Q: The target is a nonstructural protein from an unclassified Microviridae member, possibly just one domain: MTQRAVLAVFDSAVQAYGQPIFVAHVGAGVRSFQDEVQRPAQDNSLHMHSEDYHLSHIADYDEETGAFTVPREGVRVLIRGKDVPKKEHQA

The starting binder is a nanobody, numbered sequentially along its chain: QVQLVESGGGLVQPGGSLRLSCAASRSISWFDPVGWYRQAPGKERESVASHQGPSPAEYADSVKGRFTISRDNAKNTVYLQMNSLKPEDTAVYYCTTRDWRTGVESWGQGTQVTVSS

Structure prediction before any mutation:
């Protein structure tokens, strides 16, 4: 696959994106975001403050040419932290 | 700050294999880049391997096909499998992570790998 999606997590408390993340498929990034929101740890801000974060598709990257381009549908929110279910108790 | 402790280094003959381990003091986020660097005497520290999230791992040209980075997030451990070792691979190897939110890096103390007859 010569195209990569470029994703980033937006932190609304500081109004900025974190580091870019290159993925082969957007769905893998969405799954990883959901898993991280659901991972209980005091040092995991995505879990502790999920309402402040969303994952966006911010660019596409062509590995053959080195070109970054705007995603076909534009920069868009893929999933919001508040929409990921939280586990409050273990079975 | 995450504390990182490398292990698995040692003396090995050319053509041999080693597996380095890097134990983290707490969980590593899936979004945190992890990596291995090395520094030979008198040389600058250089990236050997790196991995972040679901992205493919990246390697220095000098180690492609011979080295493999992996991680086990359940064990908070990052690995470097080194095959077909050459004398040029002799260095102190460092494990790194970087906070995906802030970019702050954490480094281990290093483990020595020596490839010699």
């Amino acid at each position: 696959m010569t195209q990569r999606a470029v994703l980033a997590v937006f932190d609304s408390a500081v109004q900025a994106y974190g580091q870019p993340i290159f993925v082969a498929h957007v769905g893998a990034g969405v799954r990883s975001f959901q898993d991280e929101v659901q991972r209980p740890a005091q040092d995991n801000s995505l879990h502790m403050h999920s309402e402040d974060y969303h994952l966006s598709h911010i660019a596409d990257y062509d590995e053959e040419t080195g070109a970054f381009t705007v995603p076909r549908e534009g920069v868009r929110v893929l999933i919001r932290g508040k929409d990921v279910p939280k586990k409050e108790h273990q079975a | 700050q995450v504390q990182l402790v490398e292990s698995g280094g040692g003396l090995v003959q050319p053509g041999g294999s080693l597996r380095l381990s890097c134990a983290a003091s707490r969980s590593i986020s899936w979004f945190d880049p992890v990596g291995w660097y090395r520094q030979a005497p008198g040389k600058e520290r250089e990236s050997v391997a790196s991995h972040q999230g679901p992205s493919p791992a990246e390697y220095a040209d000098s180690v492609k096909g011979r080295f493999t980075i992996s991680r086990d997030n359940a064990k908070n451990t990052v690995y470097l499998q080194m095959n077909s070792l050459k004398p040029e691979d002799t260095a102190v190897y460092y494990c790194t992570t970087r906070d995906w939110r802030t970019g702050v890096e954490s480094w281990g103390q290093g483990t020595q790998v020596t490839v010699s007859s």

Where do they meet?

A: The site spans the target's helical residues, including S32, E36 and L46, strand residues such as V9, I21 and Y53, and loops bearing Q19, R39 and D43. All three nanobody CDRs reach it. Every structure and effect here is computed, with no experiment to confirm it.

Q: The first variant is F31->L/Q52->R. The binder's F31, in CDR1, rests against target V9, I21, S32, F33 and L46, while Q52 in CDR2 grazes P20 and I21. What happens?

A: Predicted affinity rises, and this becomes the working design. L31 keeps only S32, R52 brushes F22, and the binder's W30 gains packing against target D35 and E36. A smaller residue 31 may let CDR1 settle differently, though this pair cannot assign credit.

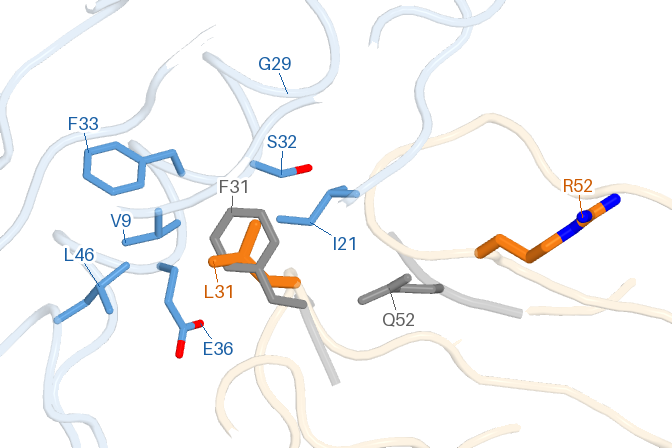
F31->L/Q52->R near target I21, S32 and F33, with old side chains gray, new ones orange and target residues blue. The close-ups each come from a single predicted structure, whose polar contacts are dashed; the text counts only contacts that most of the models share.

Q: What about R26->K/S55->N? R26 in CDR1 skims target D43, and S55 in CDR2 hydrogen-bonds to the F22 backbone.

A: The calculation favors the pair, and both are kept. K26 remains peripheral, while N55 bonds to the backbone of both F22 and A24. The amide's longer reach plausibly helps, but the replacements are not separated.

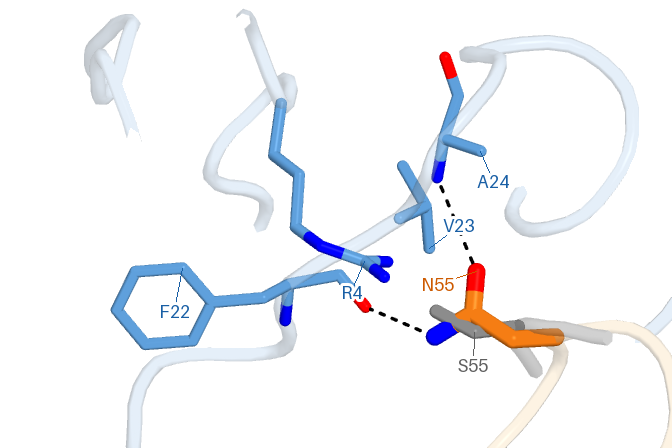
S55->N beside target F22, V23 and A24.

Q: In CDR1, W30 lies against target D35 and E36, its backbone bonding to E36. How does W30->V fare?

A: It is predicted to stabilize the complex and carries forward. V30 retains those contacts and adds S32, while neighboring L31 reaches target E36. A compact nonpolar group seems to fit this helix face better than a bulky indole.

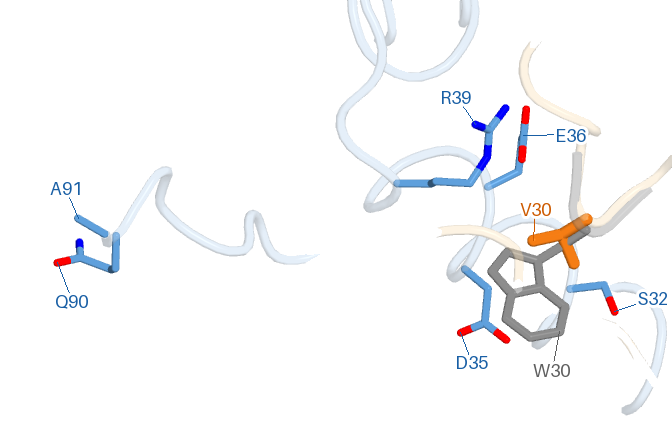
W30->V against target S32, D35 and E36.

Q: Take N55->S/G103->S. N55 holds the target backbone at F22 and A24 and touches V23; G103 in CDR3 hardly meets Q19.

A: Predicted affinity falls sharply, so neither stays. S103 gains a hydrogen bond to Q19, but S55 keeps only the F22 bond. The shorter reach at 55, the loss of glycine's flexibility, or both could be responsible.

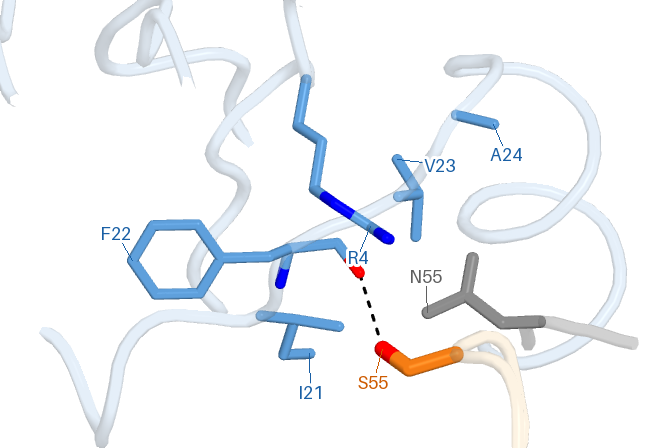
N55->S near target F22, V23 and A24.

Q: The binder's R52 has no stable target contact. What does the reversion R52->Q do?

A: It is predicted to be helpful and joins the working design. Q52 only grazes target I21, but L31 now contacts I21, and the binder's R101 gains a salt bridge to D11 and a hydrogen bond to Y53. Some packing by binder residues 30, 54 and 55 is lost. The benefit looks indirect, and suggests that leucine drove the first variant's gain.

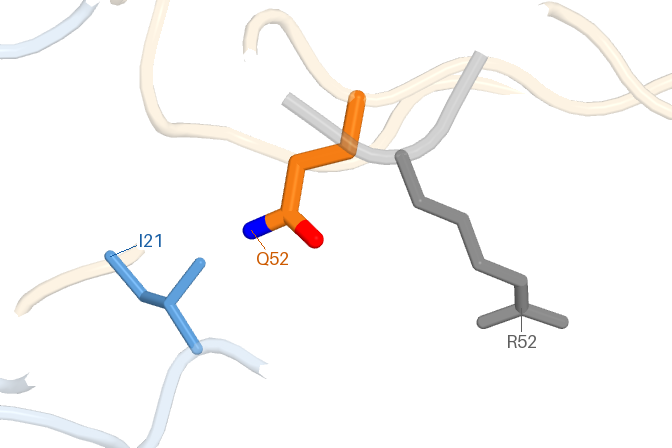
R52->Q beside target I21.

Q: P33 in CDR1 also lacks a steady partner on the target. And P33->V?

A: The calculation favors it, so it is retained. V33 has no steady partner either, and contacts do not explain the gain. Removing proline's constraint might alter the loop's shape.

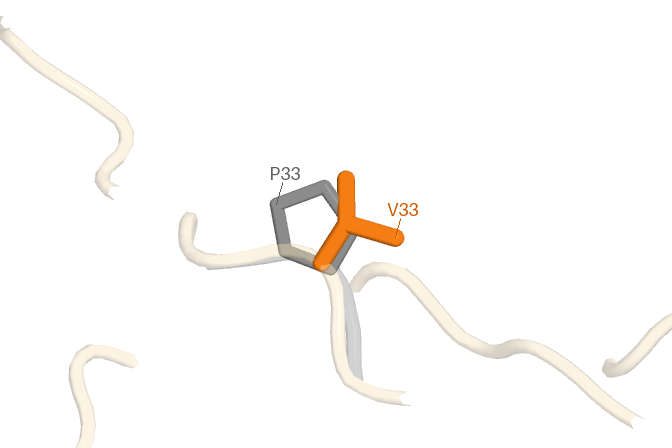
P33->V, with no target residue close enough to draw.

Q: The binder's N55 now bonds to the backbone of target F22. What follows from N55->E?

A: The complex is predicted to be destabilized, and N55 stays. E55 forms a salt bridge with R4, touches V23 and bonds to the A24 backbone, but loses F22. Glutamate's side chain cannot donate a hydrogen bond as asparagine's or serine's can, which may outweigh the charge pairing.

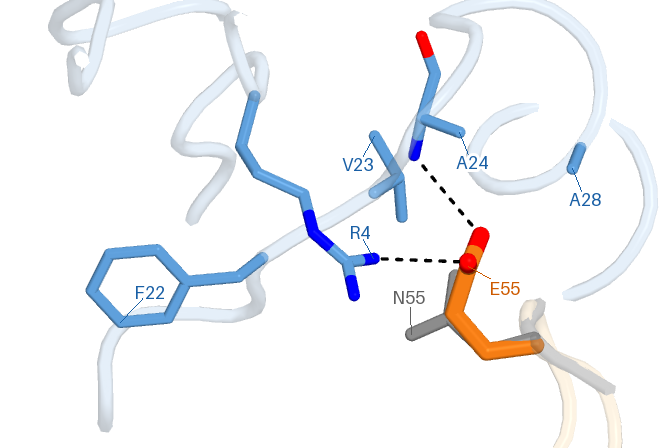
N55->E among target R4, F22, V23 and A24.

Q: The binder's V30 nestles against target S32, D35 and E36, with a backbone bond to E36. How about V30->S?

A: This is strongly disfavored by the calculation. S30 bonds to the S32 backbone but gives up the packing and the E36 bond. Serine probably covers too little of the helix.

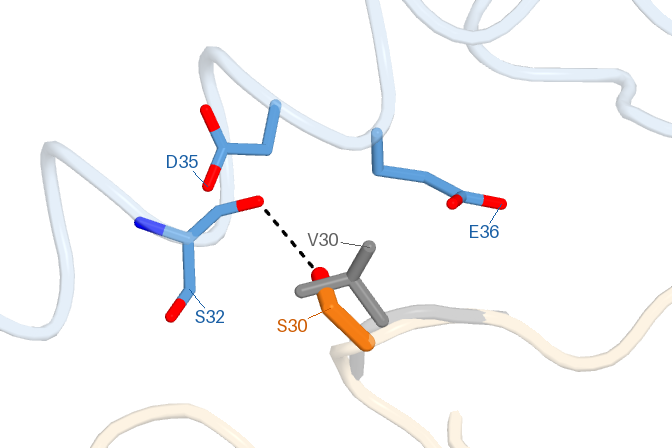
V30->S facing target S32, D35 and E36.

Q: Consider L31->V/R101->G. L31 contacts target I21, S32 and E36; R101 in CDR3 pairs with D11, bonds to S45 and Y53, and leans on Y53.

A: The pair is predicted to be very harmful. No reliable bound arrangement emerges, so new contacts cannot be described. Losing arginine's polar network is a plausible cause, but the shorter residue 31 may contribute.

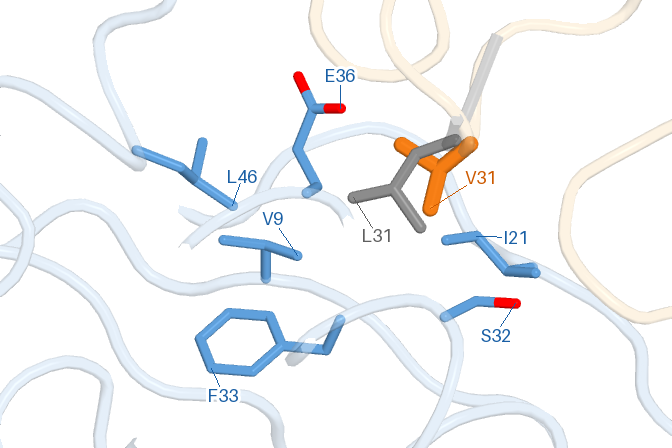
L31->V laid onto the earlier design's pose, near target I21, S32 and E36.

Q: Back at the binder's V30, lying against target S32, D35 and E36, what does V30->N give?

A: Predicted affinity falls. N30 preserves the backbone bond to E36 but loses the packing. Together with serine and tryptophan, this suggests a preference for a small, nonpolar side chain.

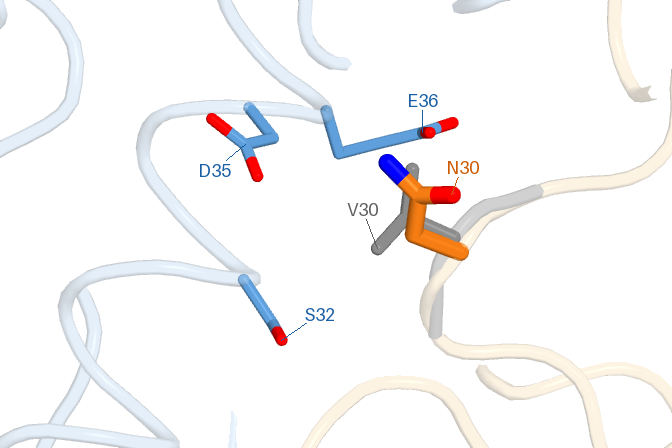
V30->N beside target S32, D35 and E36.

Q: What of K26->W/S27->V in CDR1? K26 brushes target D43, while S27 hydrogen-bonds to R39 and D43, also reaching D43 through its backbone.

A: The calculation heavily disfavors the pair. W26 finds no lasting contact, V27 touches R39 and D43 without bonding, and the binder's W100 loses target Y53. Removing a hydroxyl between charged partners is likely costly, though W26 may share the blame.

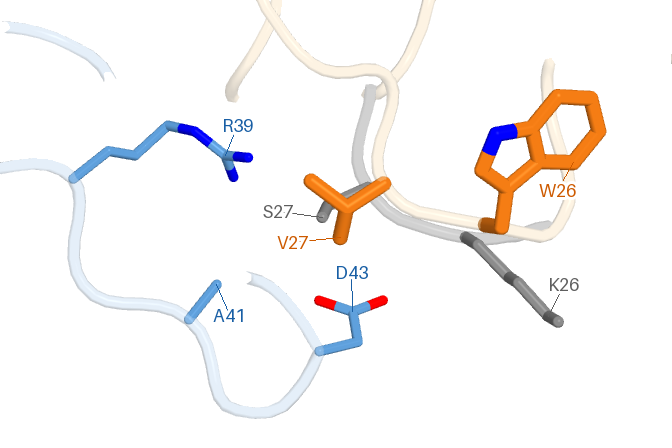
K26->W/S27->V near target R39, A41 and D43.

Q: With the binder's L31 against target I21, S32 and E36, what does returning to phenylalanine, L31->F, do?

A: It is predicted to be harmful. F31 adds target F33, and binder residues 55 and 100 gain contacts too. However, W100 loses its backbone bond to Q19 and its Y53 packing, and P54 leaves G29. The ring may shift the other loops.

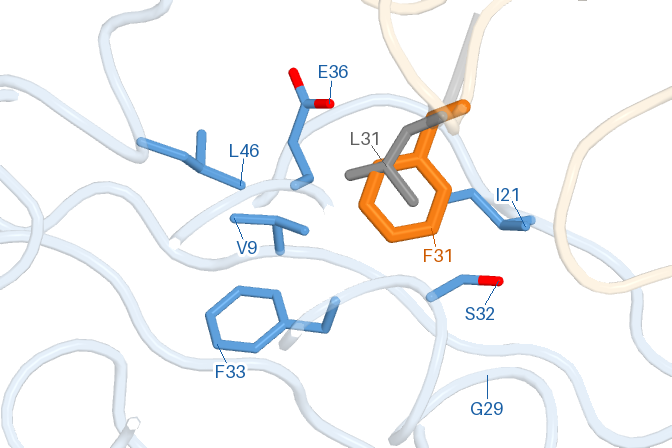
L31->F among target I21, S32, F33 and E36.

Q: Next is S27->Y/P54->E. S27 bonds to target R39 and D43; P54 in CDR2 sits against V23, A28, G29 and S32.

A: Predicted affinity drops steeply. Y27 bonds to E36 and R39 but no longer to D43. E54 contacts A28, R31 and S32, leaves V23 and G29, and brings its negative charge near D35. Either bulk at 27 or repulsion at 54 could matter.

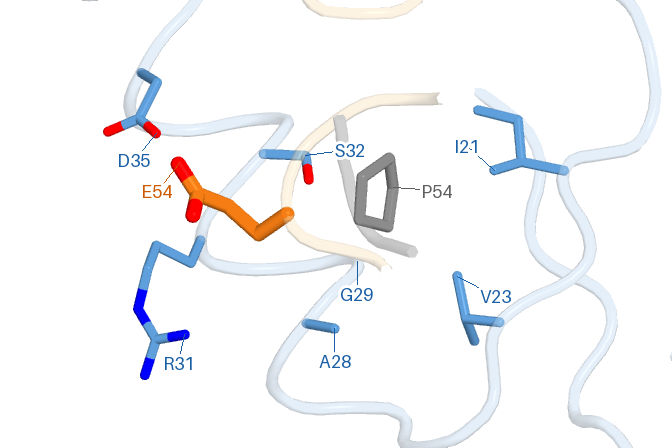
P54->E near target A28, R31, S32 and D35.

Q: And L31->W, where the binder's leucine meets target I21, S32 and E36?

A: It is predicted to destabilize the complex severely. W31 reaches V9, I21, F33 and L55 and bonds to S32, yet the binder's W100 and P54 lose the same contacts as with phenylalanine. A larger ring apparently gains local contact at the expense of overall fit.

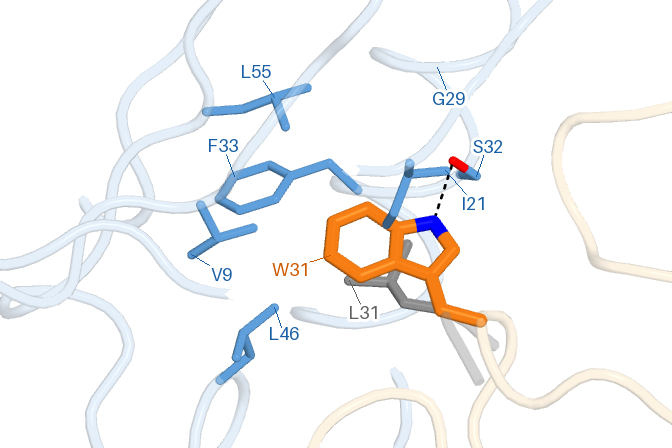
L31->W among target V9, I21, S32, F33 and L55.

Q: The binder's P54 covers target V23, A28, G29 and S32. How does P54->F compare?

A: The calculation disfavors it. F54 lies along A28, R31, S32 and D35, with a backbone bond to S32, but like glutamate it abandons V23 and G29. Proline's compact ring probably suits that spot better.

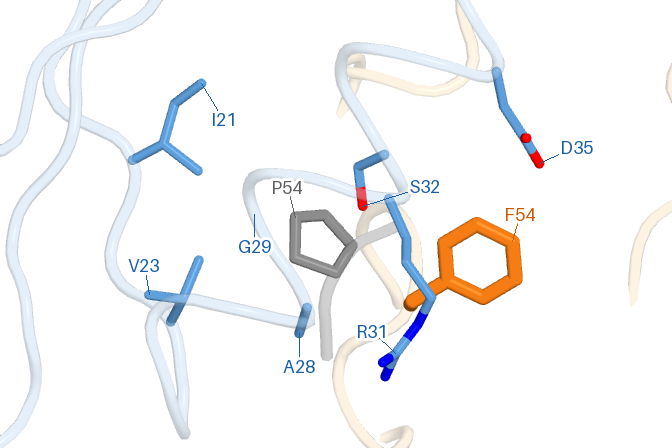
P54->F near target V23, A28, R31, S32 and D35.

Q: G103 in CDR3 makes only glancing contact with target Q19. What comes of G103->H?

A: Predicted affinity falls a long way. H103 presses against Q19, while the binder's W100 loses its Q19 backbone bond and Y53 packing, and P54 loses G29. CDR3 may need glycine's small size or flexibility, consistent with the earlier variant containing S103.

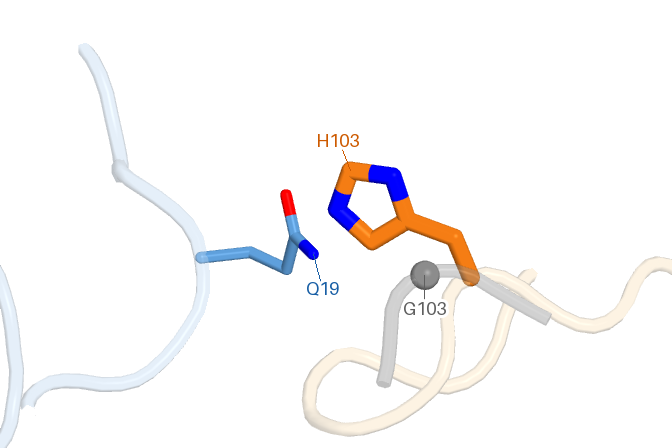
G103->H beside target Q19.

Q: What about S27->R, replacing the binder serine that bonds to target R39 and D43?

A: It is predicted to be highly harmful. R27 keeps the backbone bond to D43 but loses serine's side-chain bonds and puts positive charge beside R39. The binder's V30 also loses its E36 bond. Together with the valine and tyrosine variants, this suggests a small hydroxyl fits best.

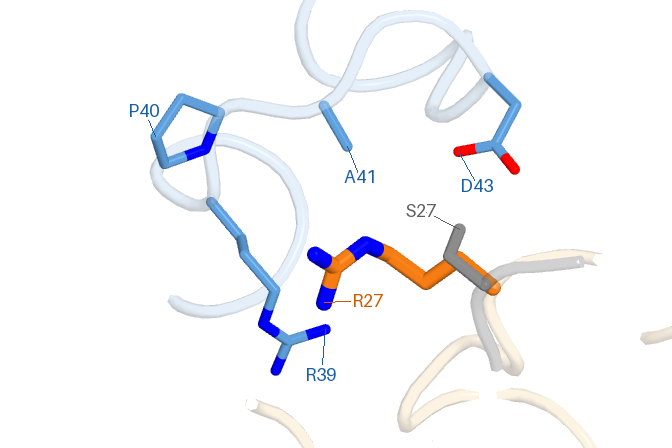
S27->R near target R39 and D43.

Q: Which design comes out best?

A: The working design with R26->K/W30->V/F31->L/P33->V/S55->N, which the calculation strongly favors over the start and models with a confident interface: QVQLVESGGGLVQPGGSLRLSCAASKSISVLDVVGWYRQAPGKERESVASHQGPNPAEYADSVKGRFTISRDNAKNTVYLQMNSLKPEDTAVYYCTTRDWRTGVESWGQGTQVTVSS

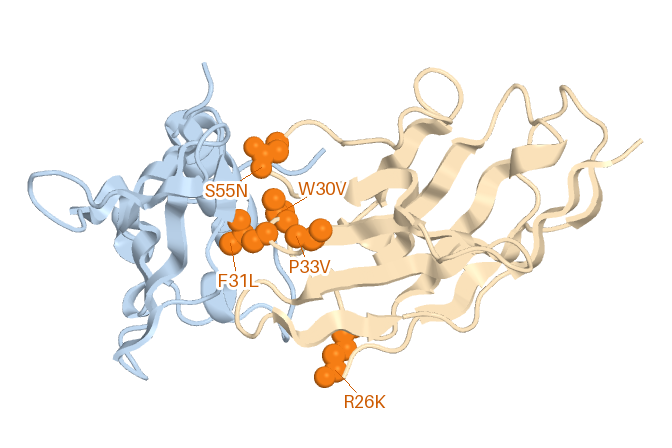
The final complex, with the target pale blue, the binder pale orange and side chains differing from the start as orange spheres.

Q: What does this target want from a binder?

A: The predictions favor compact nonpolar side chains against the target helix around S32, supplied by binder V30, L31 and P54. They favor serine at 27 for target R39 and D43, and a neutral amide at 55 for the F22 backbone, with glutamine at 52 and valine at 33 helping indirectly.

In the modelled interface, binder W100 covers target V9, L46 and Y53, while R101 engages D11, S45 and Y53. Binder S29 bonds to E36, and E58 pairs with R4. None of these four is varied alone, so their value is inferred from contacts.

The predictions argue against aromatic bulk at 30, 31 and 54, polar replacements at 30, glutamate at 55, a side chain at 103, and like charges beside target R39 or, less certainly, D35. Added contacts are often disfavored when they come with the loss of W100's hold on Q19 and Y53.